The binder covers a surface of the Trm112p-like protein from an unclassified Phytomonas that is formed by two helices and the loops around them. Nonpolar side chains lie there alongside charges of both signs. The binder is a nanobody, numbered sequentially along its chain rather than by an antibody scheme. None of these binders has been made or tested: every structure and binding effect is computed.

Target sequence: MRLLTHNFIACLRCEAFPLEINASEVKIIPLEFDTEFTRCMLARIEWSYFLKAYQALQAKHDIVHSGNECGSFSFPESLEAADLSDDSELLHALHYAMNMVDVKSGVLRCSACETTYEINDFIPNFVLEGGK

Starting nanobody, the first lead: EVQLVESGGGLVQAGGSLRLSCAASGSSYIILIMGWYRQAPGKQRVVVASILYNGRTKYSNSVKGRFTISRDNAKNTVYLQMNSLKPEDTAVYYCWLFDLGERAYWGQGTQVTVSS

The predicted pose of the binder on its target:
Amino acid sequence: MRLLTHNFIACLRCEAFPLEINASEVKIIPLEFDTEFTRCMLARIEWSYFLKAYQALQAKHDIVHSGNECGSFSFPESLEAADLSDDSELLHALHYAMNMVDVKSGVLRCSACETTYEINDFIPNFVLEGGK
Amino acid sequence: EVQLVESGGGLVQAGGSLRLSCAASGSSYIILIMGWYRQAPGKQRVVVASILYNGRTKYSNSVKGRFTISRDNAKNTVYLQMNSLKPEDTAVYYCWLFDLGERAYWGQGTQVTVSS
């Protein structure tokens, strides 16, 4: 699960957002840089939630900050006045954090209703427990 | 094989209304987010509105209070109700989605023209 994708996931039971990520394995998966896609996605994500999730992964998973030169980039709390030009270090670091940081294994947890969703081989399982 | 079919564009006088529709087909994954971007002549494509599969919405400041996004998950269809239209709303409107397979898809666009 790319970290970008996490920002589009709400609980299927109670609609709470965001879900807590408890990653057991994180990989850095190379992806070609696309400036238009990265800007388009920035306009749609909840930045404060994205930044909090990224910082939590950086703190617990050495590969996030050591696997690529962008991994040590320090993001601002607000992107409102940020330089998002094609050549900016910020836009490259955003591409890294959004699209290349990939949760291979772990659990998504809703803090409101305690429902969990396993991530296996990069794919979160959105099948509801109980009757099915 | 995901296909997006847009409809509802056209010419309208300022202060008028239009409703855009976009139907998605061929996705094997949950469609996490659907929405609309627009591109005015000589300008960059910019976000208009988006909606998650659970109904959570986000609007650009320029359309907030005038436009309403909704979706029908059973039909994988997103709607944009555009009220109080202004000449500055004139653009090509692109339907867009992102699915759980982590792939983005764009529609071919529909022209909206607002005359004074």
């Amino acid at each position: 699960m790319r970290l970008l994708t996490h920002n589009f996931i709400a609980c299927l039971r109670c609609e709470a957002f965001p879900l807590e990520i408890n990653a057991s394995e994180v990989k850095i998966i190379p992806l070609e840089f696309d400036t238009e896609f990265t800007r388009c996605m920035l306009a749609r994500i909840e930045w404060s939630y994205f930044l909090k999730a990224y910082q939590a992964l950086q703190a617990k998973h050495d590969i996030v900050h050591s696997g690529n030169e962008c991994g040590s980039f320090s993001f601002p709390e607000s992107l409102e006045a940020a330089d998002l030009s094609d050549d900016s270090e910020l836009l490259h670091a955003l591409h890294y954090a959004m699209n290349m940081v990939d949760v291979k294994s772990g659990v998504l947890r809703c803090s409101a209703c305690e429902t969990t969703y396993e991530i296996n081989d990069f794919i979160p399982n959105f099948v509801l427990e109980g009757g099915k | 094989e995901v296909q997006l079919v847009e409809s509802g564009g056209g010419l309208v006088q300022a202060g008028g209304s239009l409703r855009l529709s976009c139907a998605a087909s061929g996705s094997s994954y949950i469609i996490l987010i659907m929405g609309w971007y627009r591109q005015a002549p000589g300008k960059q494509r910019v976000v208009v509105a988006s909606i998650l599969y659970n109904g959570r919405t986000k609007y650009s400041n320029s359309v907030k209070g005038r436009f309403t996004i909704s979706r029908d998950n059973a039909k994988n269809t997103v709607y944009l109700q555009m009220n109080s239209l202004k000449p500055e709303d004139t653009a090509v409107y692109y339907c867009w989605l992102f699915d759980l397979g982590e792939r983005a898809y764009w529609g071919q666009g529909t022209q909206v023209t607002v005359s004074s």

## Mutant 1

Gain, loss or no change from Gly35Lys and Phe98Gln?

Prediction: A large loss. Phe98, in CDR3, rests against target Leu4, Thr5 and Phe8, while Gly35 has no lasting contact. The mutant finds no reliable position on the target. Losing the ring or accommodating a long, charged lysine could be responsible.

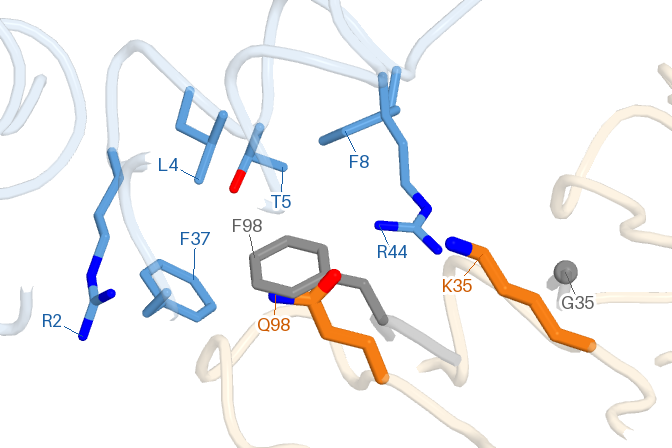
Phe98Gln and Gly35Lys near target Leu4, Thr5 and Phe8, with old side chains gray, new ones orange and target residues blue. Here and below, any dashes link polar atoms that lie close in one sampled model; the description keeps to bonds found in a majority of the models.

## Mutant 2

Would swapping the current lead for the Leu32His, Leu52Gln, Arg103Ser mutant improve binding?

Prediction: No, a major setback. Both leucines meet target Phe8, and Leu32 also reaches target Ile9; Arg103 has no regular partner. No dependable complex emerges, perhaps because more polar side chains suit this greasy patch poorly.

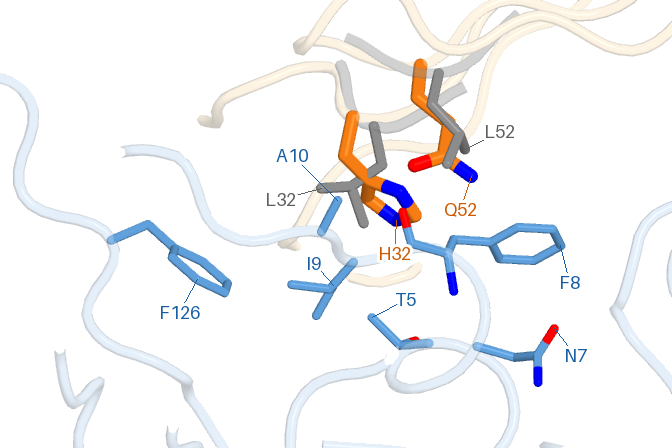
Leu32His and Leu52Gln around target Phe8 and Ile9.

## Mutant 3

Does the nanobody bind better with Tyr53Glu, Asn54Ser and Lys58Arg, all in CDR2?

Prediction: No, worse. Ser54 gives up the asparagine's hydrogen bond to the backbone of target Glu15. Arg58 keeps the salt bridge to target Glu46 and bonds to more backbone, but brings its positive charge near target Arg44. Either could hurt. Position 53 only grazes target Leu12, before and after.

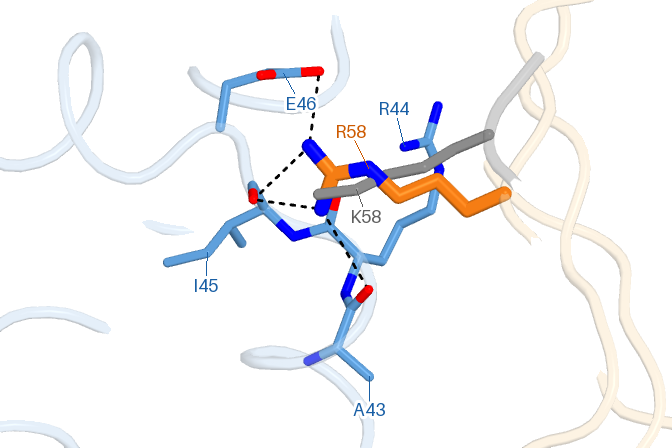
Lys58Arg beside target Ala43, Arg44, Ile45 and Glu46.

## Mutant 4

Can the Tyr53Lys, Trp96Glu, Glu102Val mutant out-bind the current lead?

Prediction: No, it falls far short, with no convincing placement. In CDR3, Trp96 covers target Met41, while Glu102 forms a salt bridge with target Arg2 and hydrogen bonds with its backbone and target Thr5. Putting charge on the nonpolar contact and removing it from the polar one probably matters more than changing peripheral Tyr53.

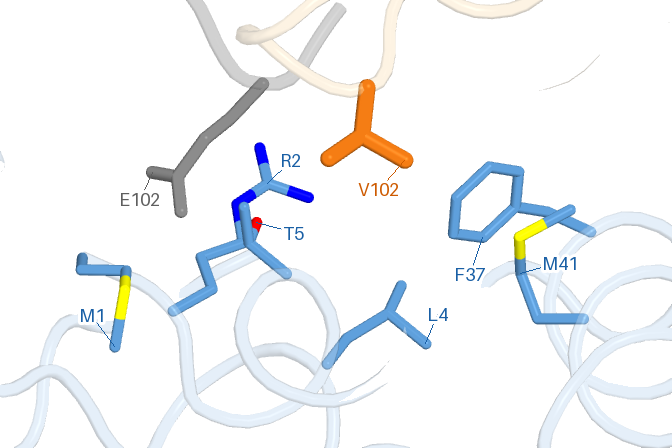
Glu102Val near target Met1, Arg2 and Thr5.

## Mutant 5

True or false: Leu100Ile, Gly101Asn and Ala104Glu together change binding very little.

Prediction: False; binding improves. Position 100 moves from target Pro124 to Phe126, a good nonpolar partner for isoleucine. Asn101 makes no lasting contact, and Glu104 meets target Phe37 as alanine did. Elsewhere, binder Ile30, Leu52 and Tyr53 gain contacts, though the framework loses a hydrogen bond and a salt bridge. Credit cannot be divided, and all three mutations enter the current lead.

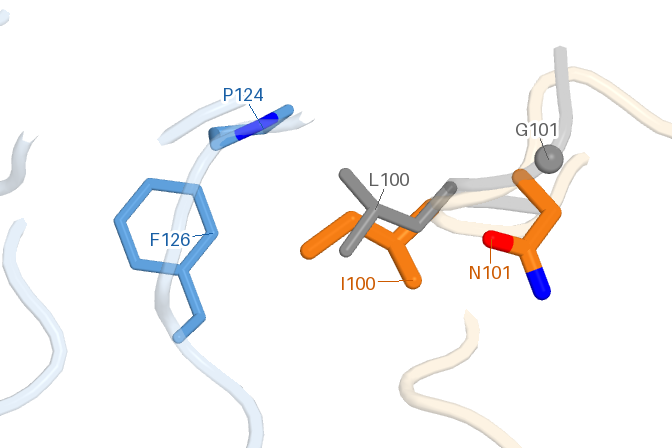
Leu100Ile and Gly101Asn beside target Pro124 and Phe126.

## Mutant 6

Gain, loss or no change from Leu52Glu, Tyr53Val and Glu104Leu?

Prediction: A large loss, leaving the binding arrangement uncertain. In the current lead, Leu52 touches target Phe8 and Phe17, Tyr53 bonds to the backbone of target Ala10, and Glu104 meets target Phe37. A carboxylate next to two aromatic rings is a plausible culprit.

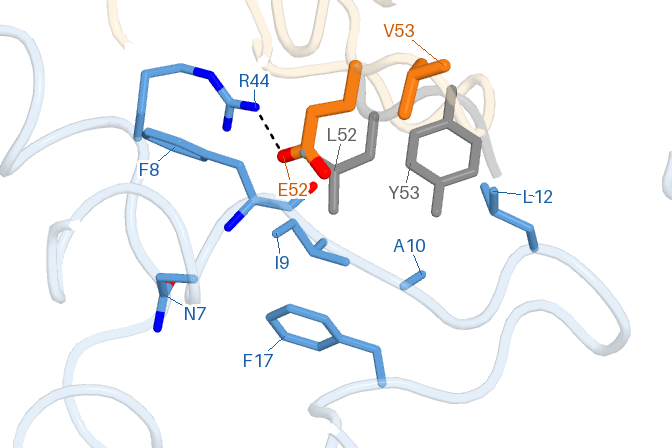
Leu52Glu and Tyr53Val near target Phe8, Ala10, Leu12 and Phe17.

## Mutant 7

Would trading the current lead for the Ile33Val, Tyr53Pro mutant improve binding?

Prediction: No, a setback. The shorter Val33 keeps target Phe8 but no longer reaches target Arg44. Pro53 loses the bond to target Ala10, and neighbouring Asn54 loses its own to target Glu15, suggesting that proline may distort CDR2.

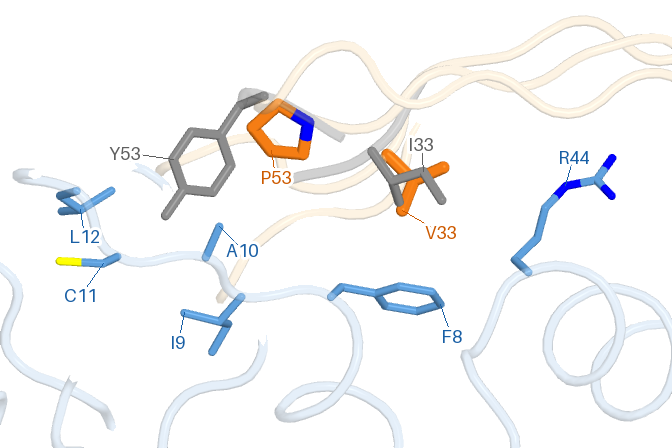
Tyr53Pro and Ile33Val near target Phe8, Ala10, Leu12 and Arg44.

## Mutant 8

Is binding better with Tyr53Arg and Asn54Val?

Prediction: No, about the same. Arg53 abandons target Ala10 and Leu12. Val54 still lies against target Ala10 and Glu15, without asparagine's hydrogen bond. The bonds made by these two positions therefore seem dispensable here. Neither mutation is kept.

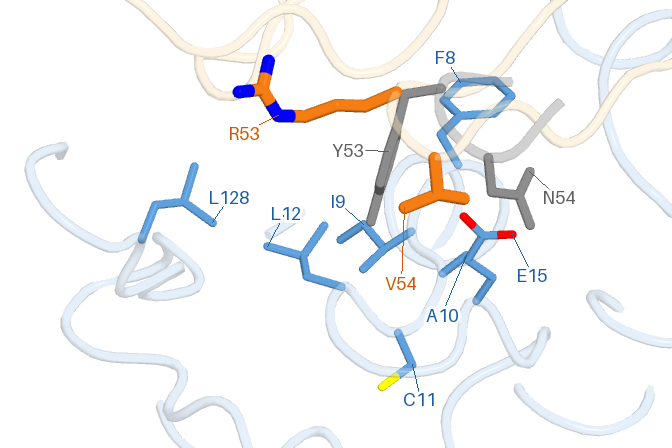
Asn54Val and Tyr53Arg near target Ala10, Leu12 and Glu15.

## Mutant 9

Can the Leu32Phe, Glu102Trp mutant outdo the current lead?

Prediction: No, it falls far short and has no trustworthy docked structure. Phenylalanine may crowd target Phe8 and Ile9, where leucine fits, and tryptophan cannot replace the salt bridge to target Arg2.

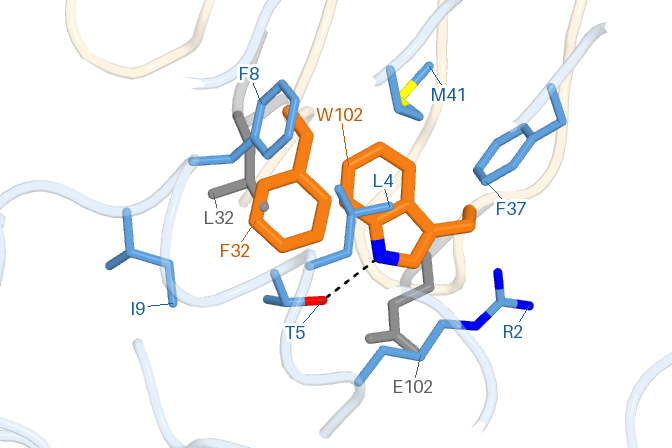
Glu102Trp and Leu32Phe near target Arg2, Thr5, Phe8 and Ile9.

## Mutant 10

True or false: Lys58Arg and Phe98Trp make little difference to binding.

Prediction: False; binding deteriorates. Trp98 adds target Leu4 and Phe37 as neighbours and hydrogen-bonds to target Thr5. Arg58 pairs with target Glu46, but it leaves target Arg44, as do binder Val47 and Ser50. Those losses may outweigh what the larger ring adds.

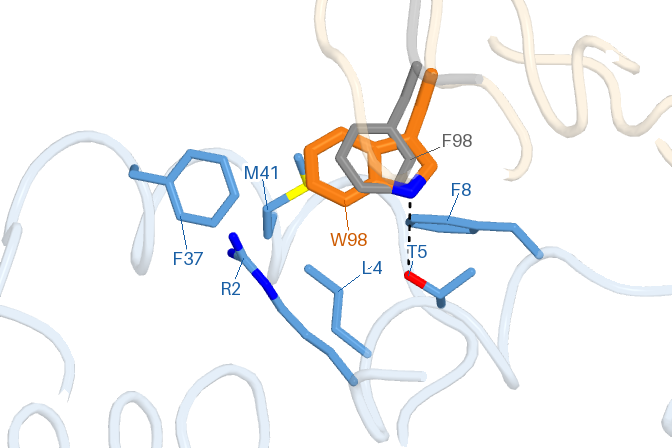
Phe98Trp among target Leu4, Thr5, Phe8, Phe37 and Met41.

## Mutant 11

Gain, loss or no change from Tyr53Arg and Phe98Tyr?

Prediction: A gain, and both join the current lead. Tyr98 keeps an aromatic ring against target Phe8 and adds a hydrogen bond to target Thr5, with less bulk than tryptophan. Arg53 gives up target Ala10 and only skims Leu12. Since Arg53 also appears in the neutral mutant 8, Tyr98 is the likelier contributor, though it is never tried alone.

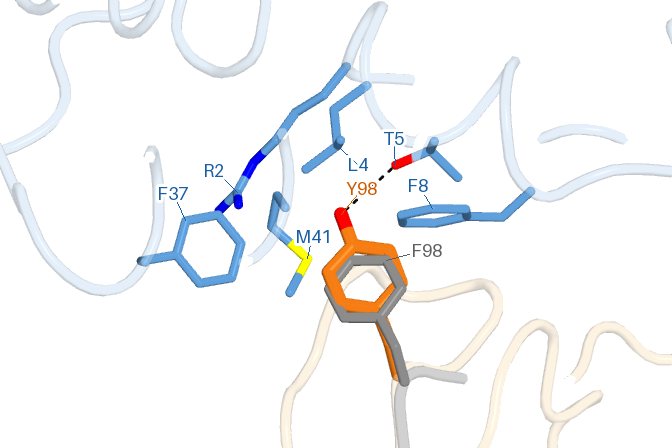
Phe98Tyr beside target Thr5 and Phe8.

## Mutant 12

Would replacing the current lead with the Leu32Ile, Asp99Thr mutant improve binding?

Prediction: No, a lateral move. Ile32 retains target Phe8 but releases target Ile9, which binder Ile100 picks up, possibly compensating. Position 99 has no lasting contact either way. The current lead stands.

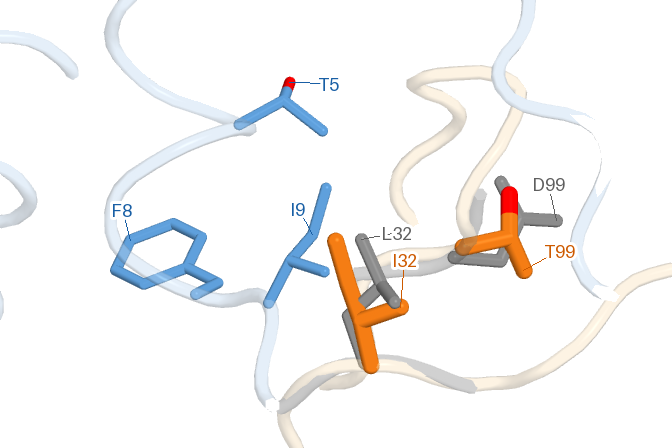
Leu32Ile and Asp99Thr with target Thr5, Phe8 and Ile9.

## Mutant 13

Does the nanobody bind better with Arg53Asp, Tyr59Phe and Glu104Val?

Prediction: No, much worse. Val104 still meets target Phe37, and positions 53 and 59 have only glancing contacts to lose, so direct contacts explain little. Nearby, binder Leu52 leaves target Phe17 and Asn54 leaves target Glu15, hinting at a disturbed CDR2.

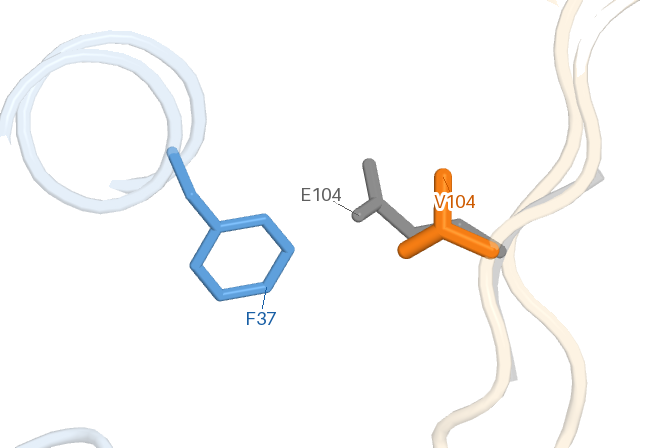
Glu104Val against target Phe37.

## Mutant 14

Can the Leu32Ile, Leu52Thr mutant out-bind the current lead?

Prediction: Yes, it can, and it takes over. Ile32 now spans target Thr5, Phe8 and Ile9. The smaller Thr52 releases target Phe17 but holds Phe8, plausibly through its methyl group, and binder Arg56 gains a hydrogen bond to the backbone of target Asn7. Ile32 brings no gain in mutant 12, so Thr52 or the pairing may be what helps.

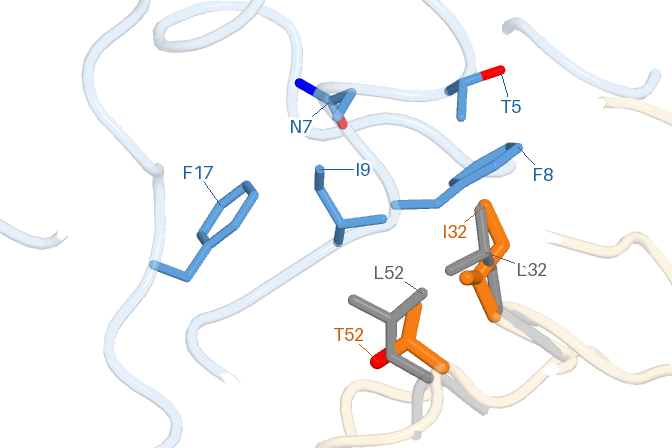
Leu32Ile and Leu52Thr around target Thr5, Asn7, Phe8, Ile9 and Phe17.

## Mutant 15

True or false: Thr52Ser, Arg53Ser and Glu102Pro leave binding nearly unchanged.

Prediction: False; binding deteriorates sharply. Pro102 still touches target Arg2, but the salt bridge and the hydrogen bonds to target Arg2 and Thr5 vanish. Ser52, lacking threonine's methyl, hardly reaches target Phe8, and Ser53 has no lasting partner. Two anchors appear to weaken together.

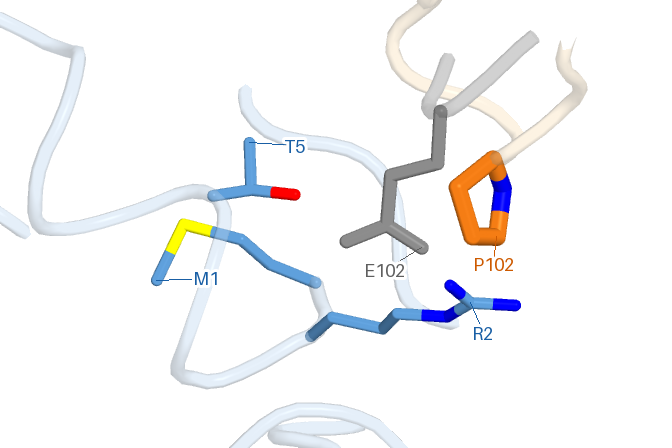
Glu102Pro beside target Met1, Arg2 and Thr5.

## Mutant 16

Gain, loss or no change from Ser50His and Arg56Tyr?

Prediction: A large loss. His50 leans on target Arg44 without serine's hydrogen bond, and Tyr56 forfeits target Asn7 and Phe17. Binder Tyr98 also leaves target Phe8, so the new rings may unsettle the wider fit.

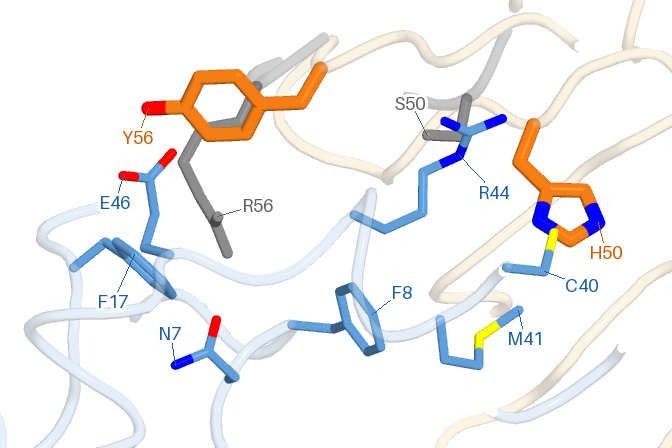
Arg56Tyr and Ser50His near target Asn7, Phe17, Arg44 and Glu46.

## Mutant 17

Would swapping the current lead for the Lys58Trp, Glu102Tyr mutant improve binding?

Prediction: No, a major setback. The salt bridges to target Glu46 and Arg2 both disappear, and the nanobody shifts. Tyr102 hydrogen-bonds to target Thr5 and reaches target Leu4 and Phe37, while Trp58 only brushes target Ala43 and Arg44. Aromatic bulk seems a poor substitute for paired charges.

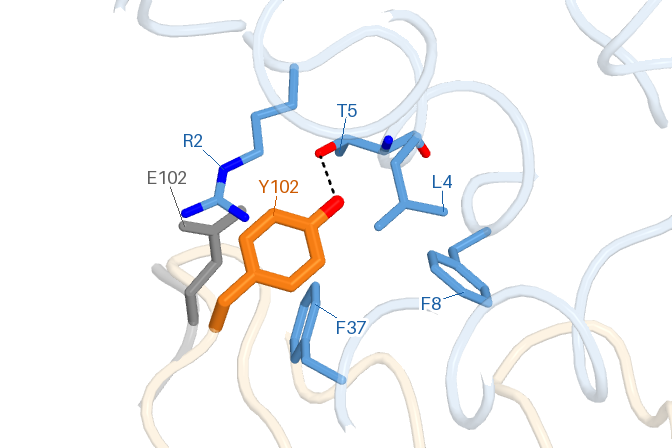
Glu102Tyr near target Arg2, Leu4, Thr5 and Phe37, with the old binder overlaid on the new pose.

## The resulting nanobody

The best design is mutant 14, which carries Leu32Ile, Leu52Thr, Tyr53Arg, Phe98Tyr, Leu100Ile, Gly101Asn and Ala104Glu. It is predicted to bind far better than the start, with a confidently modelled interface.

Final sequence: EVQLVESGGGLVQAGGSLRLSCAASGSSYIIIIMGWYRQAPGKQRVVVASITRNGRTKYSNSVKGRFTISRDNAKNTVYLQMNSLKPEDTAVYYCWLYDINEREYWGQGTQVTVSS

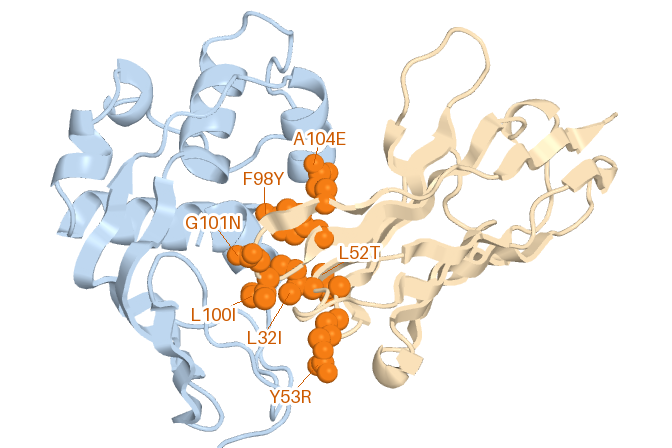
The final complex, target pale blue and binder pale orange, with side chains that differ from the start as orange spheres.

## What does this target want?

Every mutant combines mutations, so preferences at single positions are inferences. Around target Phe8, the predictions favor branched side chains, Ile32, Ile33 and Thr52, together with Tyr98, whose hydroxyl can reach target Thr5. Binder Ile30 and Ile100 supply nonpolar cover for target Phe126, and Trp96 does so for target Met41.

They also favor keeping the polar anchors: Glu102 for target Arg2 and Thr5, Lys58 for target Glu46, the small Ser50 for target Arg44, and Arg56 for the backbone of target Asn7. Glu104 belongs to a favored combination, though its contacts do not show why. Positions 53, 54 and 99 tolerate some change.

The predictions argue against charge at 52 or 96, larger rings at 32, 50 or 58, proline at 53 and any of the tried replacements for Glu102. Extra contacts alone, as with Trp98, do not ensure better predicted binding.